Mutating a nanobody against an archaeal ribonuclease P protein

The target was ribonuclease P protein component 2 from a Candidatus Bathyarchaeota archaeon.

Target sequence: MPVRGTGRRYLAISLDGGDAYSEQEVSDALYQAVRELFGYFGVSGLQPRLIEYDEETRKGIVRCSRSHTREMRAALALITEISNNDAAVRVTGASGTIKSLKANAASK

Starting nanobody, numbered sequentially along the chain: QVKLEESGGGLVQAGRSLRLSCAASEHLSSLKAMGWFRQAPGKERESVAVITIIADVLSYADSVKGRFTISRDNAKKTLYLQMNSLKPEDTAVYYCAAWSKGSIRFDSWGQGTQVTVSS

All structures and outcomes here were computed by structure prediction, and none was measured in an experiment.

The first design carried A33M in the nanobody's CDR1, where the alanine only grazed the target's L37. Predicted affinity fell sharply, and the starting sequence remained the parent. The variant could not be placed on the target with confidence. A small side chain with little contact can suggest room to grow, but this one probably sat in a space too tight for methionine.

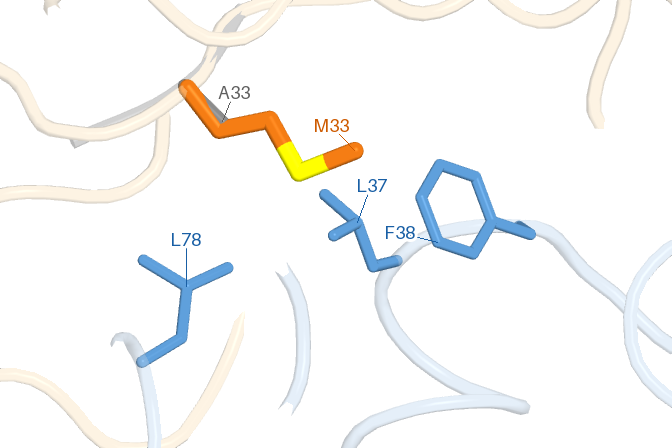
A33M is overlaid on the parent's pose near target L37, F38 and L78, with the old side chain gray, the new one orange and target residues blue. These views use one predicted model apiece and draw its polar contacts as dashes; the text counts only contacts that most of the models share.

V50D changed a CDR2 valine that rested against the target's L37. This design scored far below the parent sequence and was dropped. It gave no reliable binding pose. Aspartate against leucine would have to shed water without finding a partner for its charge, a likely source of the penalty.

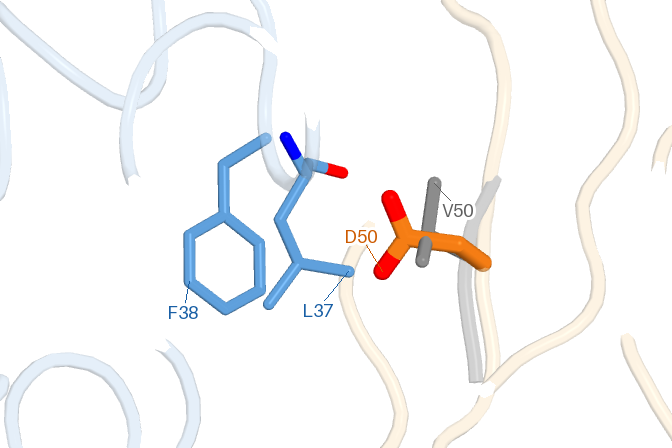
V50D is overlaid on the parent's pose beside target L37 and F38.

T52V, also in CDR2, replaced a threonine that lay against the target's L37. Predicted affinity rose, and this design became the parent sequence. V52 kept L37 and reached the target's A74 and L78. The nanobody's S47 and I54 gained contacts with target F38 and L78 respectively, while its K32 and A55 lost hydrogen bonds. Valine has nearly the shape of threonine with a methyl in place of the hydroxyl, so the gain probably came from matching a nonpolar surface.

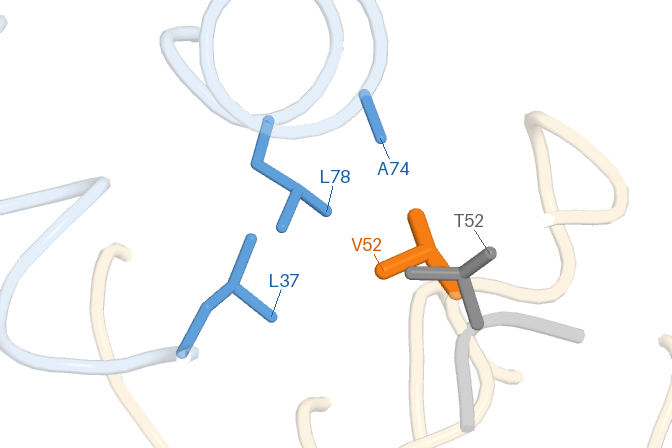
T52V is shown with target L37, A74 and L78.

A55M lengthened a CDR2 side chain that touched the target's A74. The design scored above the parent sequence and took its place, now carrying T52V+A55M. Methionine lay along the target helix at R73, A74 and A77. In CDR3, R105 gained a salt bridge to the target's E36, and F106 lost a backbone hydrogen bond to it. A larger nonpolar side chain plausibly covered the helix better than alanine had.

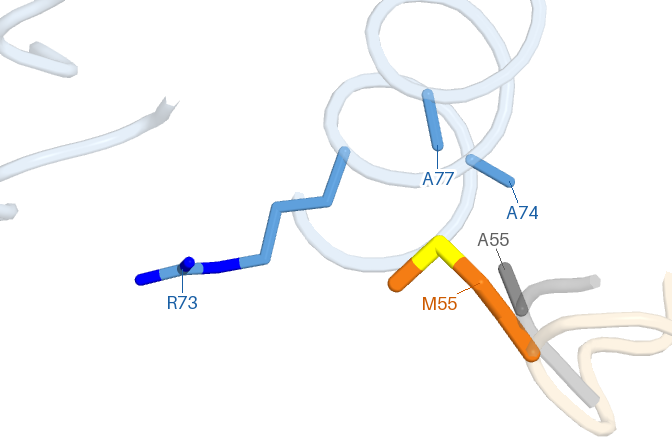
A55M is shown with target R73, A74 and A77.

F106K replaced the CDR3 phenylalanine that leaned on the target's L37. A steep fall in predicted affinity followed, and the mutation was discarded. Lysine formed a salt bridge with the target's E36 and a hydrogen bond to its backbone, but gave up L37, and the nanobody's I54 lost target L78. The new polar bonds apparently could not pay for putting a charge where a nonpolar ring had been.

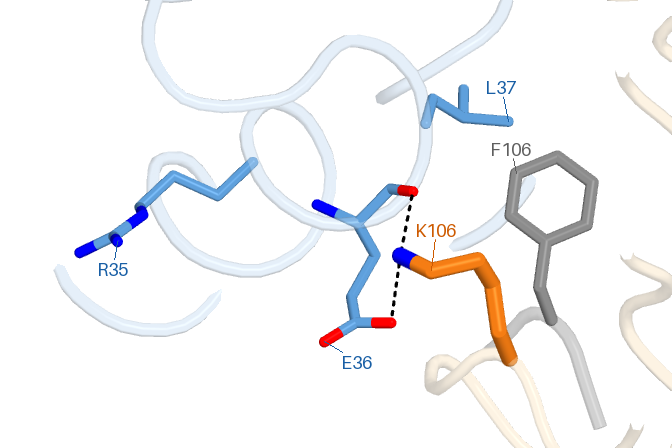
F106K is shown with target R35, E36 and L37.

V57A shortened a CDR2 valine that met the target's R70, E71 and A74. It scored below the parent sequence and was not kept. Alanine reached only R70, and the salt bridge from the nanobody's R105 to target E36 disappeared. Valine's methyl groups had probably filled useful space against the helix, since even charged residues such as arginine and glutamate offer nonpolar stems to lean on.

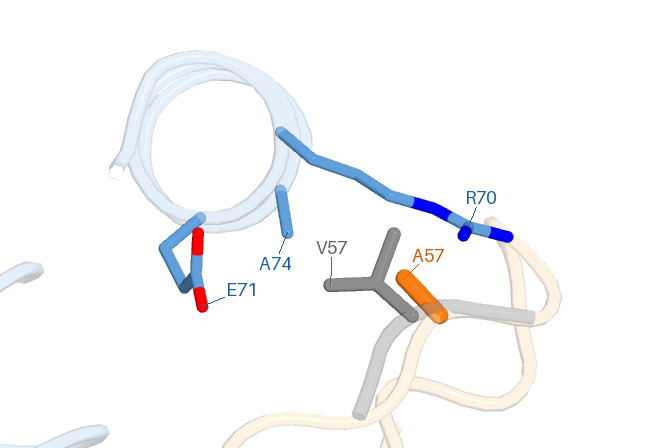
V57A is shown with target R70, E71 and A74.

A33L returned to the CDR1 alanine at the edge of the target's L37. Predicted affinity fell far below that of the parent sequence, which was retained. Leucine gave no trustworthy pose, just as methionine had given none. Both suit a leucine neighbor chemically, so their bulk was the likelier problem.

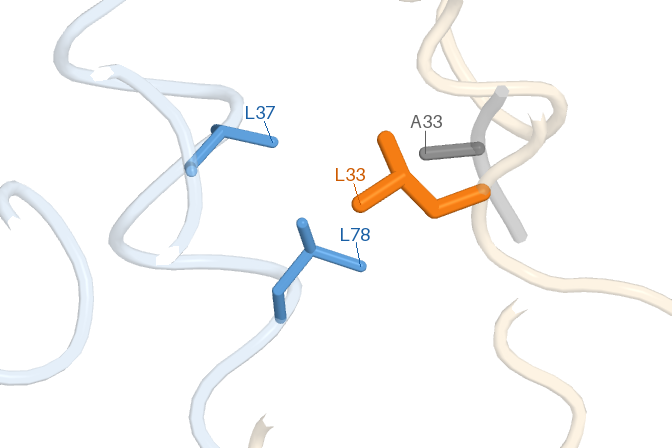
A33L is shown near target L37 and L78.

M55Y put an aromatic ring in place of the CDR2 methionine that spanned the target's R73, A74 and A77. The design scored below the parent sequence, so methionine stayed. Tyrosine held A74 and A77 but not R73, and the neighboring nanobody residue I54 came away from target L78. A broad, rigid ring may have fitted this helix face less easily than an aliphatic side chain.

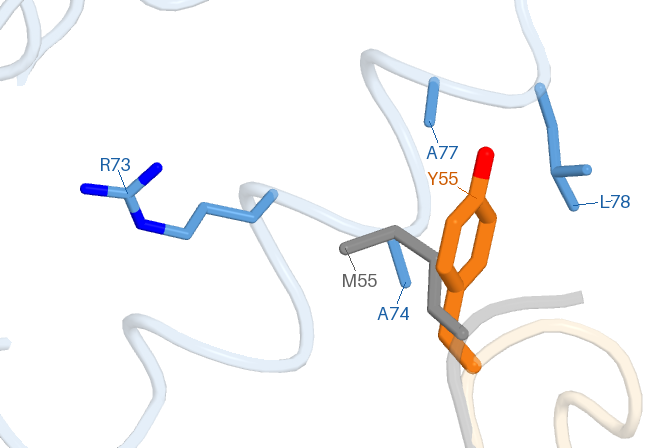
M55Y is shown with target R73, A74, A77 and L78.

F106L exchanged the CDR3 ring beside the target's L37 for a smaller hydrophobic group. Predicted affinity was essentially unchanged, and the parent sequence stood. L106 no longer touched L37, though its backbone formed a hydrogen bond with target E36. The nanobody's K32 and S47 gained hydrogen bonds to the target backbone, while its V52 lost L37 and its R105 lost the salt bridge. These shifts may have cancelled out, with leucine preserving the position's uncharged character.

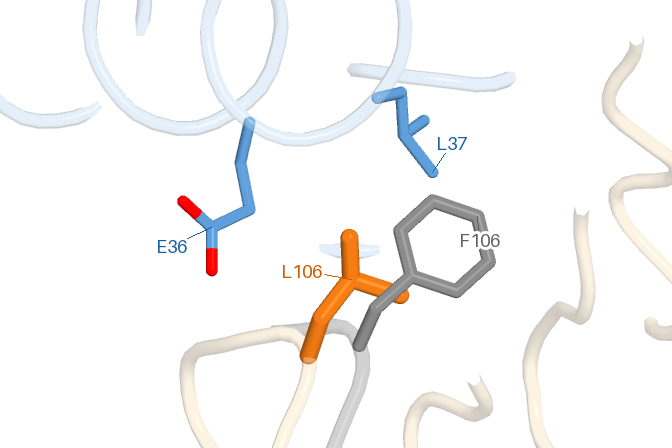
F106L is shown with target E36 and L37.

A33T made a more modest enlargement of the CDR1 alanine that brushed the target's L37. Predicted affinity fell, though less than with methionine or leucine, and the mutation was set aside. Threonine made fuller contact with L37. The nanobody's F106 regained its backbone hydrogen bond to target E36, while R105 lost its salt bridge. Every enlargement tried here had cost something, which suggested crowding and showed that added contact need not mean a better fit.

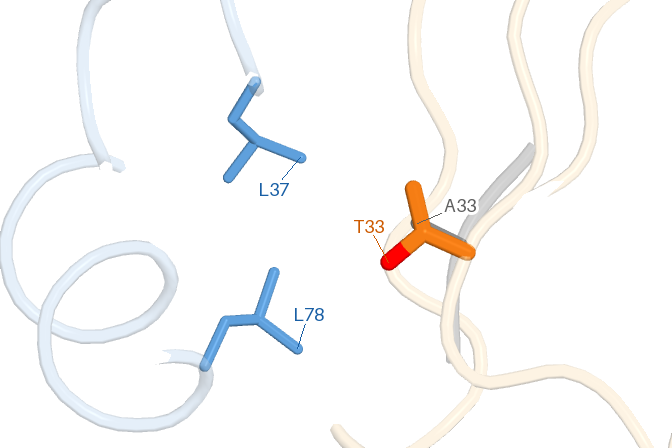
A33T is shown with target L37 and L78.

L58R introduced a positive charge at a CDR2 leucine that scarcely reached the target's E71. The design scored about level with the parent sequence and was not adopted. Arginine stayed just as marginal and formed no salt bridge with E71. The side chain probably pointed away from the interface, where an opposite charge had little to offer.

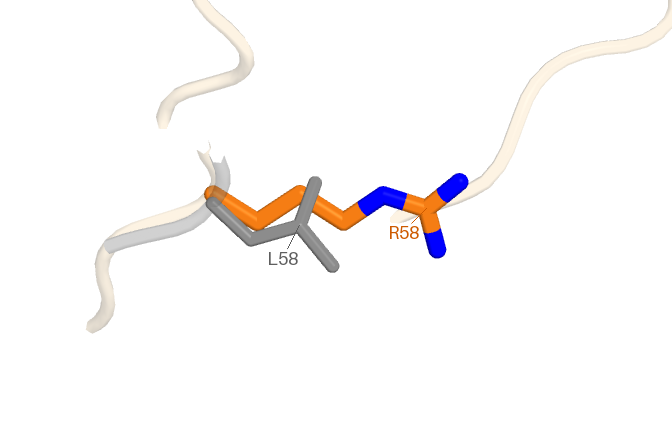
L58R is shown alone, with no target residue close enough to be drawn.

W99R replaced a CDR3 tryptophan that covered the target's E36, L37 and L78. Predicted affinity held roughly steady, and tryptophan was retained. Arginine kept only L78 and added a hydrogen bond to that residue's backbone. The nanobody's V52 gained target F38, while its M55 lost A77 and its R105 lost close packing with E36. Arginine's long stem and polar tip may together have made up for the ring.

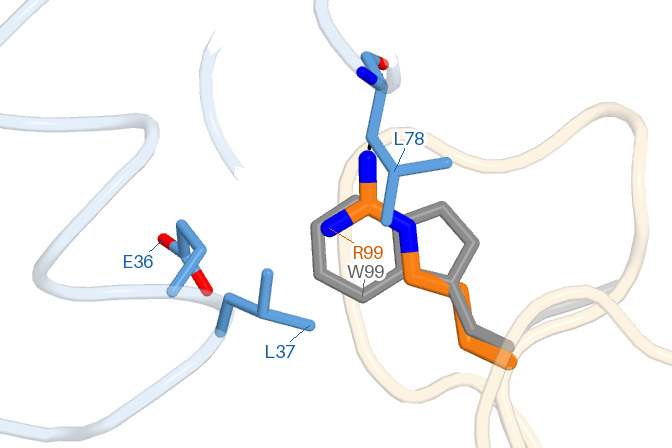
W99R is shown with target E36, L37 and L78.

F106I placed a branched side chain where the CDR3 phenylalanine met the target's L37. This design scored far below the parent sequence and was rejected. Like leucine, isoleucine lost L37 and made a backbone hydrogen bond to target E36, but here the nanobody's I54 also lost target L78. The contacts did not clearly explain so large a gap between the isomers. Branching next to the backbone may have suited the loop poorly.

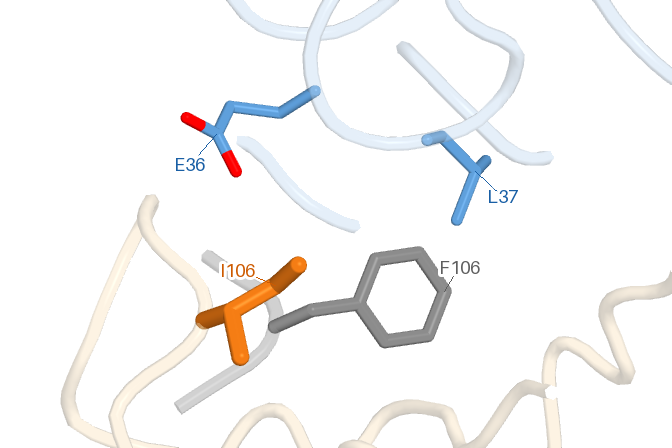
F106I is shown with target E36 and L37.

R105K swapped one positive residue for another in CDR3, where arginine lay against the target's E36 and formed a salt bridge with it. There was no clear change in predicted affinity, so the parent sequence was kept. Lysine still touched E36 without the bridge, and the nanobody's F106 recovered its backbone hydrogen bond to that glutamate. The bridge therefore seemed dispensable, or at least replaceable.

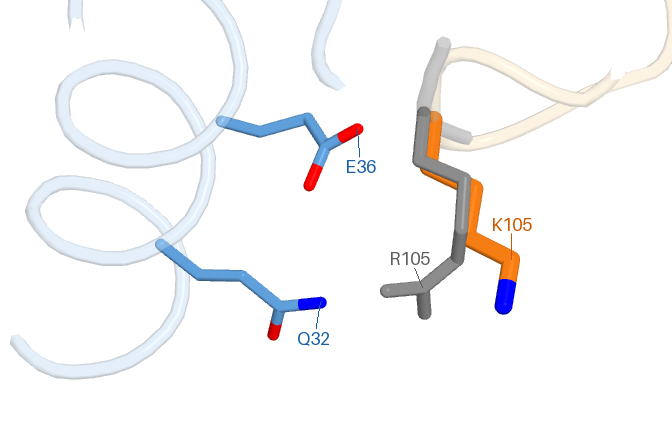
R105K is shown with target Q32 and E36.

I104S put a small polar residue in place of the CDR3 isoleucine next to the target's E81. It scored about the same as the parent sequence and was not carried forward. Serine stayed in contact with E81 and formed a hydrogen bond to it, and the nanobody's F106 backbone again bonded to target E36. At this probably exposed loop, a new hydrogen bond may only have replaced one with water.

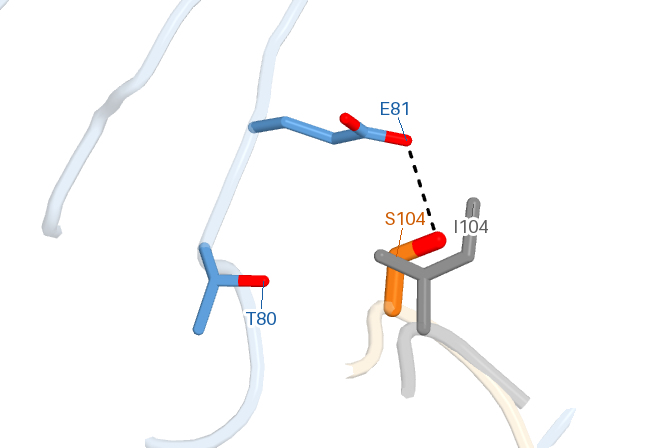
I104S is shown with target T80 and E81.

F106D brought a negative charge to the CDR3 position where phenylalanine contacted the target's L37. Predicted affinity fell heavily, leaving the parent sequence in place. No dependable pose emerged. Aspartate would have offered little to L37 and might have been repelled by the target's E36. Charges of both signs had now fared badly at this position.

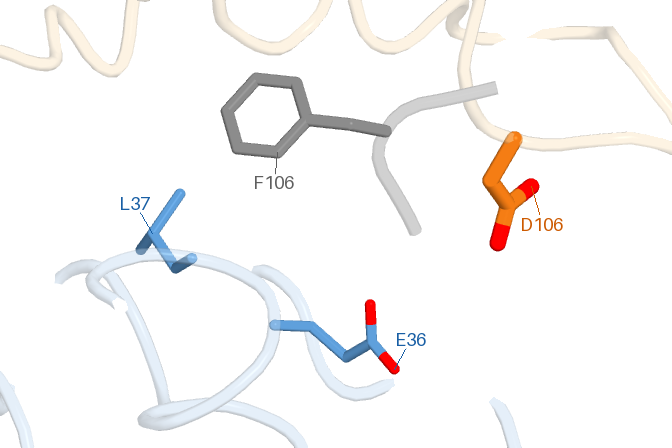
F106D is overlaid on the parent's pose near target E36 and L37.

M55V shortened the CDR2 methionine lying along the target's R73, A74 and A77. The design scored on a par with the parent sequence, which kept its methionine. Valine touched only A74, and in CDR3 the R105 salt bridge to target E36 gave way to the F106 backbone hydrogen bond. Methionine's full reach thus appeared unnecessary, and a medium-sized nonpolar group over A74 may have been what mattered.

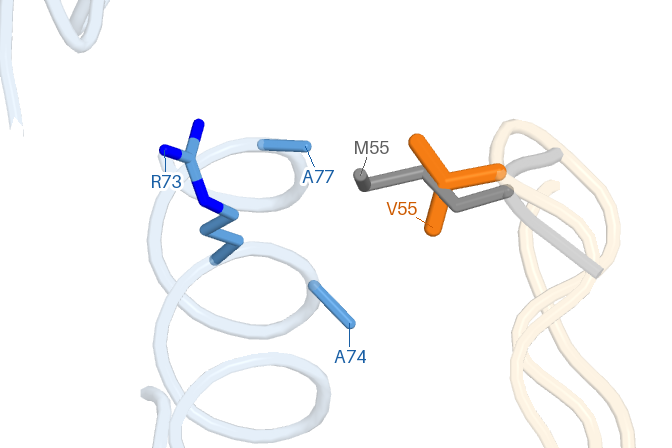
M55V is shown with target R73, A74 and A77.

V57N set a polar amide in place of the CDR2 valine against the target's R70, E71 and A74. Predicted affinity fell, and valine stayed. Asparagine kept only A74, and a new hydrogen bond from the nanobody's S47 to the backbone of target L37 did not make up the difference. Together with the alanine result, this suggested that the position needed both valine's bulk and its nonpolar surface.

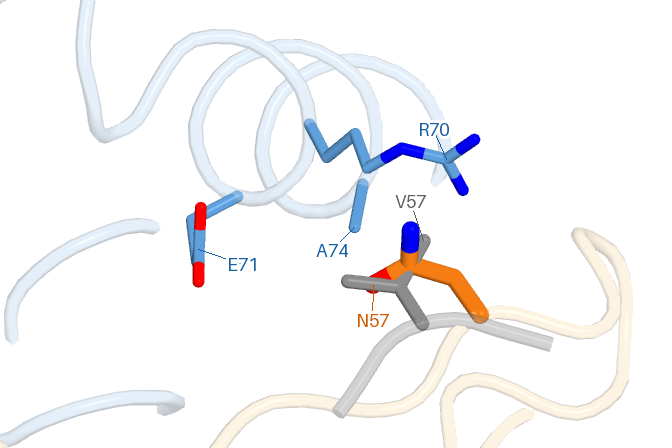
V57N is shown with target R70, E71 and A74.

F106Y added a hydroxyl to the CDR3 ring that rested on the target's L37. The design scored above the parent sequence and replaced it. Tyrosine lay against both E36 and L37 of the target and formed a hydrogen bond to the L37 backbone. It probably gained by keeping the ring's fit while adding an uncharged polar group within reach of a partner.

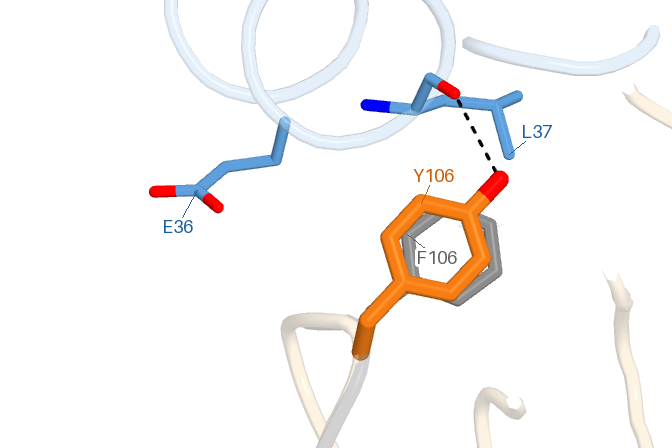
F106Y is shown with target E36 and L37.

The best design overall carried T52V+A55M+F106Y. Its predicted affinity was far above that of the starting nanobody, and its interface was modelled with confidence.

Final sequence: QVKLEESGGGLVQAGRSLRLSCAASEHLSSLKAMGWFRQAPGKERESVAVIVIIMDVLSYADSVKGRFTISRDNAKKTLYLQMNSLKPEDTAVYYCAAWSKGSIRYDSWGQGTQVTVSS

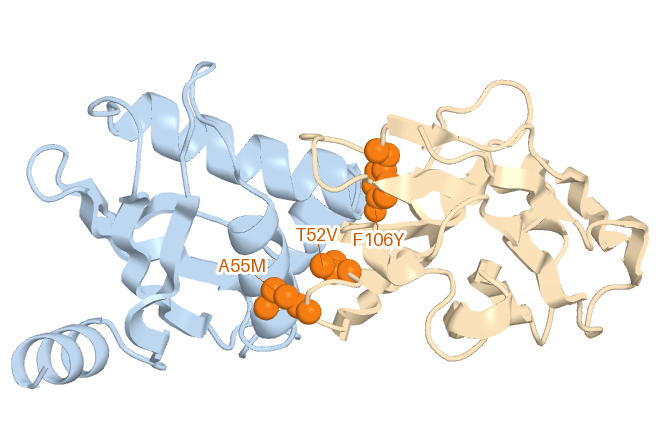
The final complex is shown with the target pale blue, the nanobody pale orange and the mutated side chains as orange spheres.

Taken together, the predictions favored nonpolar coverage of two helical stretches of the target, one bearing E36, L37 and F38 and the other running from R70 to L78. In the nanobody's CDR2, valines at 50 and 52 covered the patch around target L37 and F38, with V52 also reaching A74. Along the second stretch, the preference was for valine at nanobody position 57 and a medium-sized aliphatic residue, methionine or valine, at 55. In CDR3, position 106 did best with tyrosine, which combined a ring against target E36 and L37 with a hydrogen bond to the target backbone. Nanobody position 99 accepted tryptophan or arginine against target L78, while 58, 104 and 105 tolerated the substitutions tried without benefiting.

The predictions argued against enlarging the nanobody's A33, placing aspartate at 50, shrinking V57 or making it polar, and putting tyrosine at 55 or a charge or isoleucine at 106. A new salt bridge or hydrogen bond did not by itself ensure a gain. The favored mutations kept the side chain's existing fit to the target and extended it.